The target was a TonB C-terminal domain-containing protein from Gemmatimonadota.

Target sequence: MNRFSAVLLALTALAACEREPVVETAPRQLTPPPFQYPEELWDAGVQGKTVLSIRVNVQGTVDSVKVDTTSGHKGFDSAAVAGTRDLRFAPATRGGAPVARWVVLPVEFQIEPSDSAAKSASDAATP

Starting nanobody, numbered sequentially along the chain: QVQLQESGGGLVQPGGSLRLSCAASGTIIDLISMGWYRQAPGKERELVASINYDGKTKYAESVEGRFTISRDNVKNTLYLQMNSLKPEDTAMYYCRDGFTGSWGQGTQVTVSS

Computed backbone of the complex, before any changes:
Amino acid sequence: MNRFSAVLLALTALAACEREPVVETAPRQLTPPPFQYPEELWDAGVQGKTVLSIRVNVQGTVDSVKVDTTSGHKGFDSAAVAGTRDLRFAPATRGGAPVARWVVLPVEFQIEPSDSAAKSASDAATP
Amino acid sequence: QVQLQESGGGLVQPGGSLRLSCAASGTIIDLISMGWYRQAPGKERELVASINYDGKTKYAESVEGRFTISRDNVKNTLYLQMNSLKPEDTAMYYCRDGFTGSWGQGTQVTVSS
């Protein structure tokens, strides 16, 4: 009886050591969104969304960029890419050490409702 | 990482022409400002030409009417067409991206007098 209990304890000890998790953290954005609305598109009342993939390096800056989904407007896509240059992150970590990581960054360009309401009121005042 | 590779430099006579190329990776040259710079021995690096995402260009006065900046967004490559070359154009020419501010290694242009 006691010999079977000793073998079971040895097997559970091996199983307990089989998988040790490596702690990973994602990059954490430290700066406010720095994206500027292109004047031409603002004046035209155009809204859009650009989806980027950005590489956050071990210094917490963006050192590579790809456009995953275009907004259909070169002005938005360009503004989105330009804004990533000014982003700062706490870098990703693996086991406490900083590592470079690709992350998806949606950049949305919307006109605030108060601006839209003011424009609509102006249009209504000129029949 | 942004990588820039210049090519197309060489030795030419005054009045000759060269076309420089800058192949880029890690950025989208059609969505950012791109520029050509040059540095002659003993001088500071100076802007020669730039092109913005909307296609607007700027040129140094010294190259006005002789140089043309352009790009191919399919090849992600920037060009500098240099015509009517002068001895004063002798320099190392560098490509710079407006995304990270990265530099290529440069390509030498030498105009013999």

All structures and binding outcomes reported here came from computation, not from experimental measurement.

## Variant 1: Position 28

The first mutation changed the binder's isoleucine 28 to tryptophan's smaller aromatic relative, tyrosine. Ile28, in CDR1, lay against target Val65, Lys66 and Val67. The variant was expected to be a far weaker binder than its parent, the starting design. It could not be placed reliably on the target, possibly because the ring was too bulky to fit beside this strand.

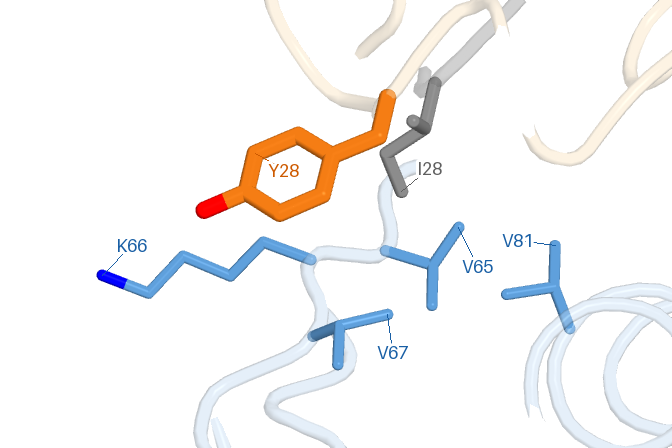
Isoleucine 28 (gray) to tyrosine (orange), with target Val65, Lys66, Val67 and Val81 in blue. Here and below, any dashes link polar atoms that lie close in one sampled model; a bond that most other predictions lack is treated as absent in the text.

## Variant 2: Position 99

In CDR3, phenylalanine 99 was mutated to tyrosine. The original ring contacted target Ser64, Val65, Val81 and Arg85. Predicted binding was essentially unchanged, and the parent was retained. Tyr99 added a hydrogen bond to target Thr84 but lost the Ser64 contact, an exchange that apparently brought no net benefit.

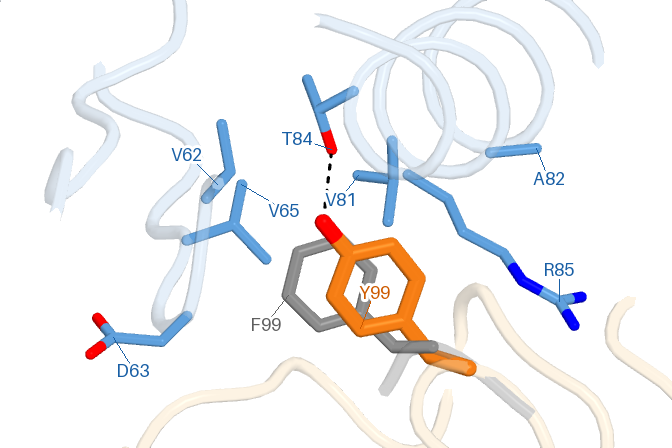
Phenylalanine 99 to tyrosine, near target Val65, Val81, Thr84 and Arg85.

## Variant 3: Position 53

Mutating tyrosine 53 to phenylalanine altered a CDR2 residue that rested on target Lys74 and Ser78 and made a backbone hydrogen bond with Lys74. A much weaker binder was expected, and no dependable pose emerged. Only a hydroxyl had been removed, and the parent's contacts did not clearly explain its importance.

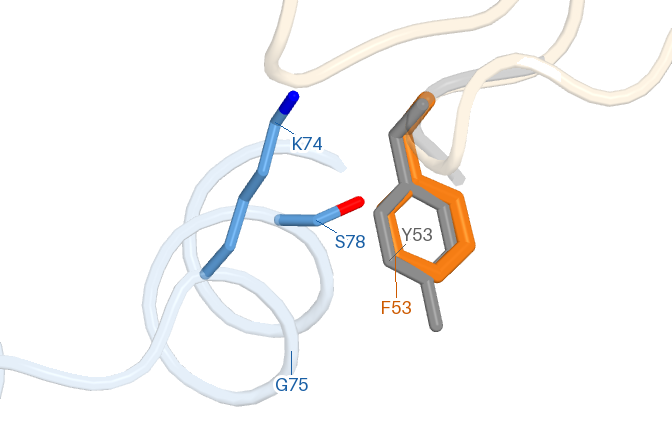
Tyrosine 53 to phenylalanine, overlaid on the parent's pose beside target Lys74, Gly75 and Ser78.

## Variant 4: Position 31

Leucine 31 in CDR1 was changed to phenylalanine. The leucine sat against Asp77, Ser78 and Val81 of the target helix, with a backbone hydrogen bond to Ser78. This variant was expected to bind far more weakly than the parent. Its position on the target was uncertain, suggesting that the helix surface could not accommodate a larger, rigid ring.

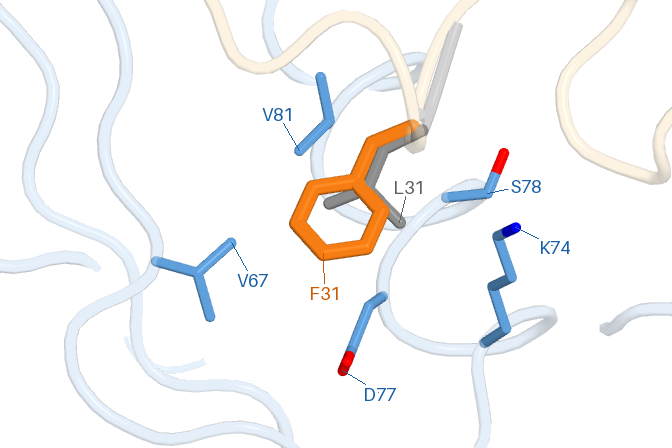
Leucine 31 to phenylalanine, overlaid on the parent's pose near target Asp77, Ser78 and Val81.

## Variant 5: Position 30

The next mutation, aspartate 30 to tyrosine, replaced a CDR1 residue that lay against target Lys74 and formed a salt bridge with it. The result was expected to be a weaker binder. No convincing complex was obtained, and loss of the charge pairing was a plausible cause.

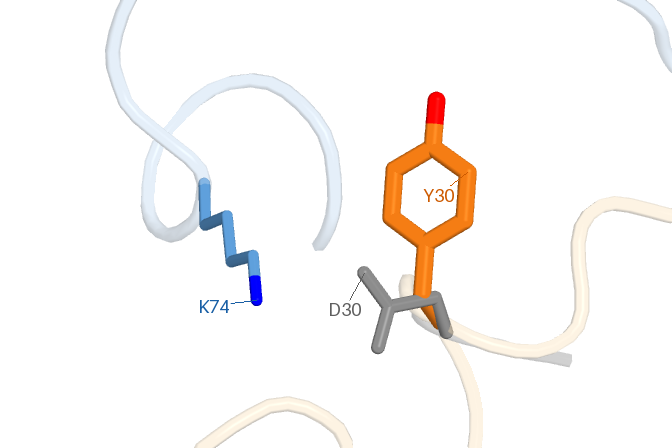
Aspartate 30 to tyrosine, beside target Lys74.

## Variant 6: Position 100

Threonine 100, a CDR3 residue touching target Asp63, was mutated to leucine. The variant was expected to be a far stronger binder and became the parent. Leu100 still contacted Asp63, while binder Gln1 gained a backbone-to-backbone hydrogen bond with that residue. The longer, nonpolar side chain may have seated the nanobody better against the target strand.

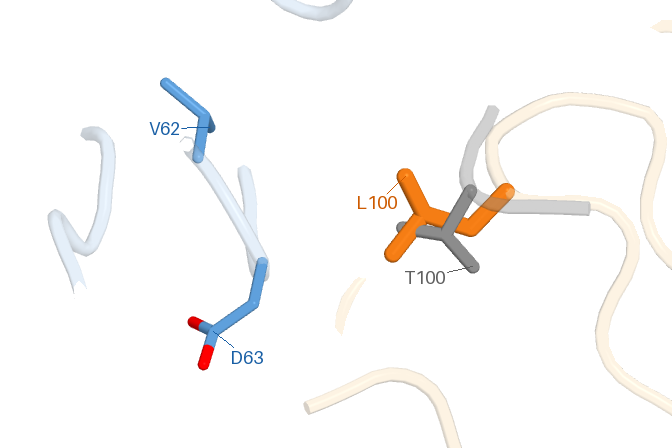
Threonine 100 to leucine, with target Val62 and Asp63.

## Variant 7: Position 28

With Leu100 in place, isoleucine 28 was changed to proline. The isoleucine still spanned target Val65, Lys66 and Val67. A stronger binder was expected, so this mutation was also carried forward. Pro28 kept only the Val65 contact, and binder Tyr53 lost its backbone hydrogen bond with target Lys74. The contacts therefore did not explain the gain, although the compact proline may have held CDR1 in a favorable shape.

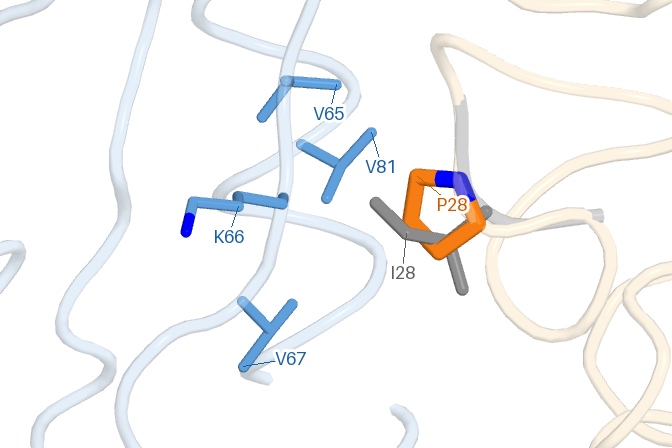
Isoleucine 28 to proline, with target Val65, Lys66, Val67 and Val81.

## Variant 8: Position 99

The mutation of phenylalanine 99 to tyrosine was repeated in the new parent, where the ring met target Val65, Val81 and Arg85. The variant was expected to bind about equally well and was not adopted. Tyr99 preserved those contacts, adding a hydrogen bond to Thr84 and a backbone hydrogen bond to Arg85. These bonds may only have repaid the cost of taking polar groups out of water.

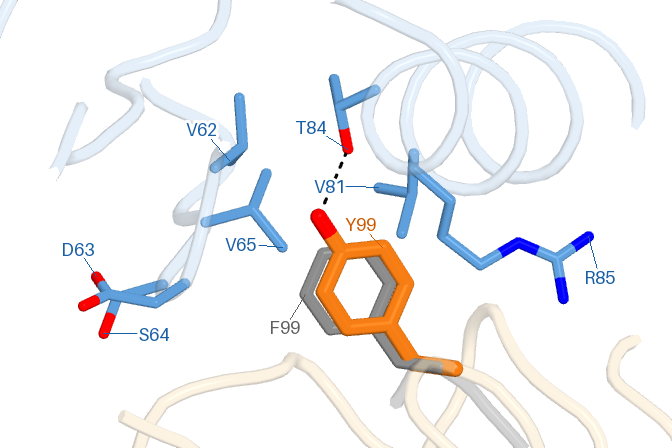
Phenylalanine 99 to tyrosine, among target Ser64, Val65, Val81, Thr84 and Arg85.

## Variant 9: Position 99

Changing phenylalanine 99 to aspartate put a short, acidic side chain where the ring had met target Val65, Val81 and Arg85. Expected binding was far weaker. Asp99 merely grazed target Ala82 and Arg85. Binder Asp97 gained a salt bridge to Arg85 and Leu100 shifted onto it from Asp63, while binder Gln1 lost its bond to target Ser64 and Pro28 left Val65. The ring had probably anchored the nanobody along the strand.

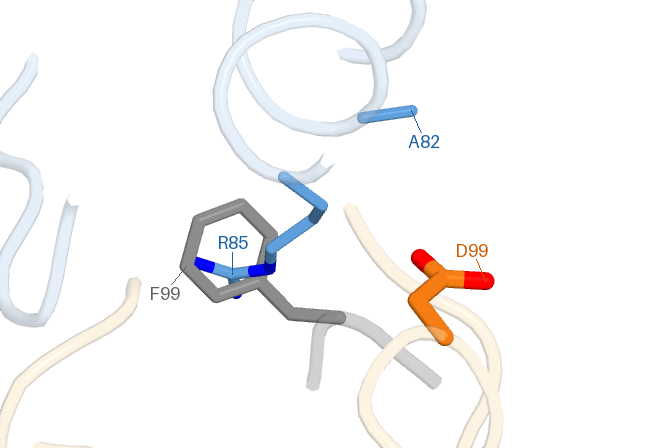
Phenylalanine 99 to aspartate, with the parent overlaid on the variant's pose near target Ala82 and Arg85.

## Variant 10: Position 98

Glycine 98 in CDR3, which made a backbone hydrogen bond to target Arg85, was mutated to arginine. This was expected to give a much weaker binder. Arg98 found no stable partner. Although binder Phe99 gained contact with target Ala82, the links from binder Gln1, Asp30 and Tyr53 to target Asp63, Lys74 and Gly75, respectively, were lost. Added bulk or repulsion from Arg85 may have displaced the nanobody.

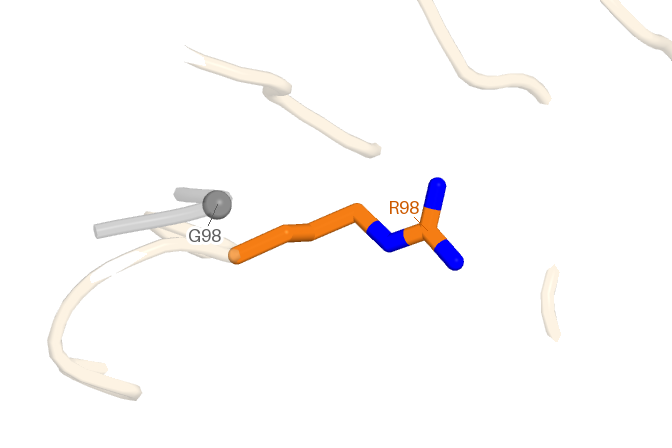
Glycine 98 to arginine, with no target residue near enough to be drawn.

## Variant 11: Position 31

Leucine 31 was mutated to lysine. In the parent it contacted target Asp77 and Val81 and made a backbone hydrogen bond to Ser78. The variant was expected to be a far weaker binder, and it lacked a well-defined pose. Any attraction to Asp77 apparently failed to offset placing a charge against nonpolar Val81.

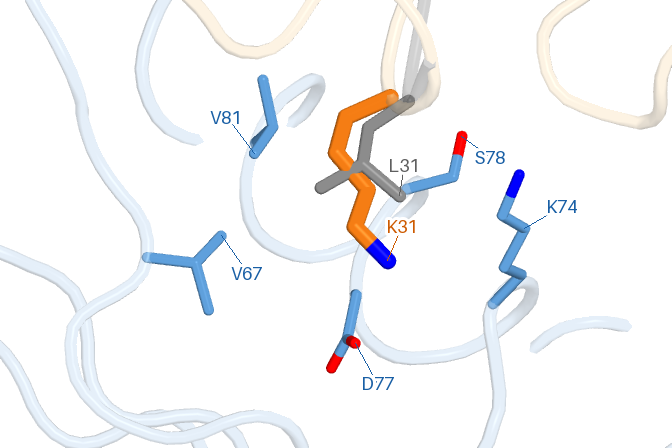
Leucine 31 to lysine, overlaid on the parent's pose near target Lys74, Asp77, Ser78 and Val81.

## Variant 12: Position 99

Mutation of phenylalanine 99 to lysine replaced the ring lying against target Val65, Val81 and Arg85 with a flexible, positive side chain. A far weaker binder was expected. The nanobody had no reliable placement, consistent with a charged group being poorly suited to the valines and repelled by Arg85.

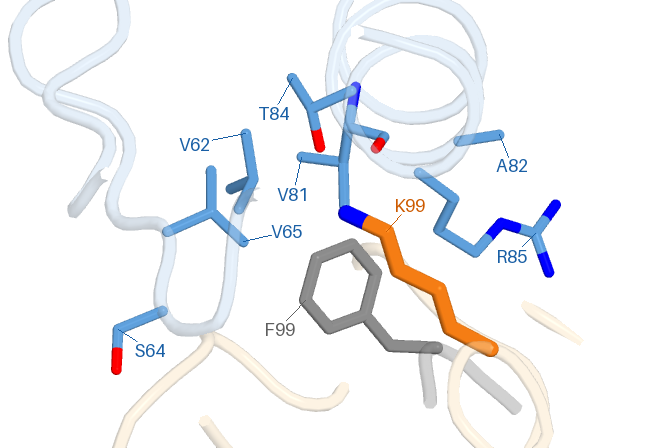
Phenylalanine 99 to lysine, overlaid on the parent's pose near target Val65, Val81 and Arg85.

## Variant 13: Position 31

Changing leucine 31 to alanine shortened the side chain that touched target Asp77 and Val81. Relative to the parent, the variant was expected to be a weaker binder. Ala31 retained Val81 and the backbone bond to Ser78 but no longer reached Asp77. Binder Pro28 picked up target Val67 and Val81, while binder Asp30 lost its salt bridge to Lys74. A methyl group probably covered too little of the helix.

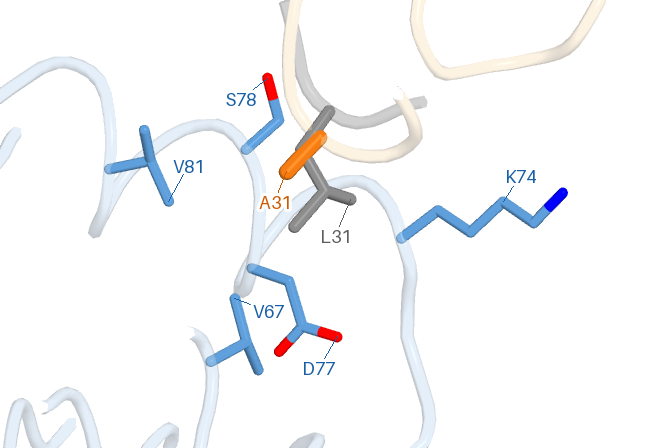
Leucine 31 to alanine, with target Val67, Lys74, Asp77, Ser78 and Val81.

## Variant 14: Position 100

Leucine 100, which rested on target Asp63, was changed to tyrosine. Binding was expected to be much weaker, and the modelled complex was uncertain. A broad ring with a polar tip may have fitted poorly at this part of the strand.

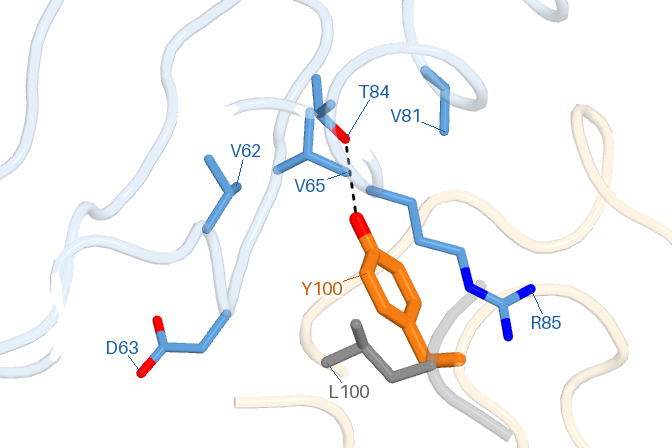
Leucine 100 to tyrosine, near target Val62, Asp63 and Arg85.

## Variant 15: Position 100

The mutation of leucine 100 to threonine restored the starting residue at the contact with target Asp63. The reversion was expected to be a weaker binder, so Leu100 stayed. Thr100 only brushed Asp63. Elsewhere, binder Asp30 gained packing against target Lys74, and binder Tyr53 lost contact with Gly75. The result supported the inference that leucine's reach and nonpolar surface were useful here.

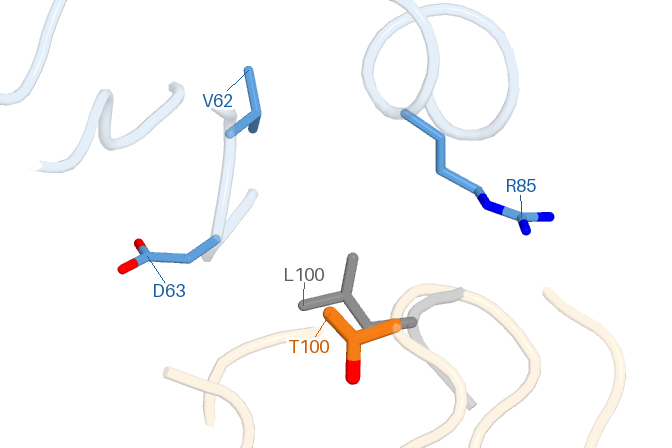
Leucine 100 to threonine, with target Val62, Asp63 and Arg85.

## Variant 16: Position 99

Phenylalanine 99, in contact with target Val65, Val81 and Arg85, was mutated to tryptophan. The variant was expected to be a stronger binder and replaced the parent. Trp99 lay along target Val62, Asp63, Ser64 and Val65 and against Val81. It formed hydrogen bonds with the Val81 backbone and Thr84, plus a backbone hydrogen bond to Arg85. The larger indole probably filled the space between strand and helix more fully while supplying a hydrogen-bond donor.

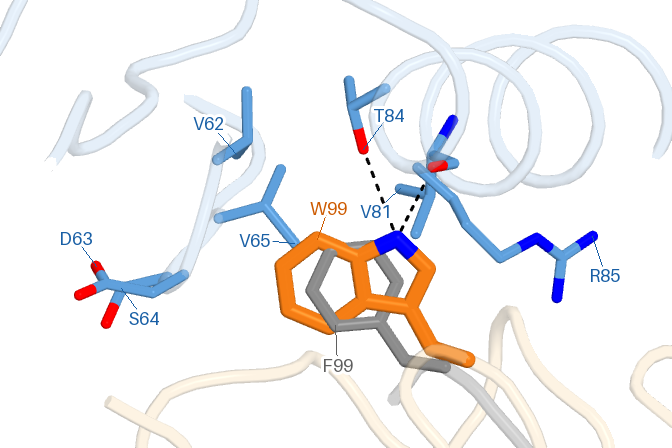
Phenylalanine 99 to tryptophan, with target Val62 through Val65, Val81, Thr84 and Arg85.

## Variant 17: Position 31

Leucine 31 was changed to proline. In this parent it touched target Lys74, Asp77 and Val81, with a backbone hydrogen bond to Ser78. A much weaker binder was expected. Pro31 kept all of these except Lys74, and binder Val2 lost its backbone pairing with target Asp63. These modest changes did not fully explain the large effect, though proline may have strained the loop.

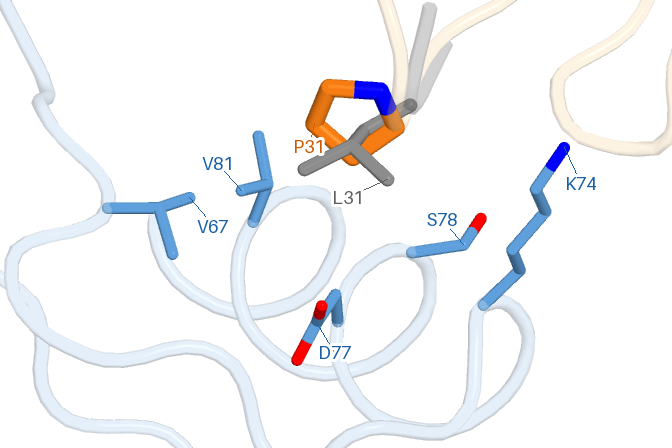
Leucine 31 to proline, with target Lys74, Asp77, Ser78 and Val81.

## Final design and target preferences

The best design was variant 16, which combined threonine 100 to leucine, isoleucine 28 to proline and phenylalanine 99 to tryptophan. It was expected to be a far stronger binder than the starting nanobody, and its interface was predicted with confidence.

Final sequence: QVQLQESGGGLVQPGGSLRLSCAASGTPIDLISMGWYRQAPGKERELVASINYDGKTKYAESVEGRFTISRDNVKNTLYLQMNSLKPEDTAMYYCRDGWLGSWGQGTQVTVSS

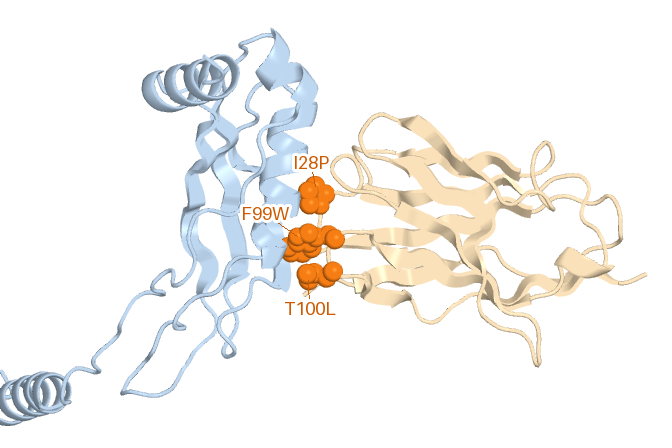
The final complex, with the target in pale blue, the binder in pale orange and the mutated side chains as orange spheres.

The predictions favored a binder that gripped both the target strand around Asp63 to Val65 and the helix from Lys74 to Arg85. Binder Gln1, Val2 and Gly26 held the strand through backbone hydrogen bonds, supported by a compact proline at 28 and an aliphatic leucine at 100. Position 99 bridged strand and helix and called for an aromatic ring, preferably tryptophan. Along the helix, leucine at 31 and tyrosine at 53 outperformed every replacement tried. Binder Asp30 and Gly98 were also best retained, although each was tested only once and neither made a clear contact in the final complex.

The predictions disfavored the aromatic rings tried at 28, 30, 31 and 100, positive charge at 31 or 98, either charge at 99, alanine or proline at 31, and loss of the hydroxyl at 53. Overall, they appeared to reward side chains of the right size and shape more than extra hydrogen bonds alone.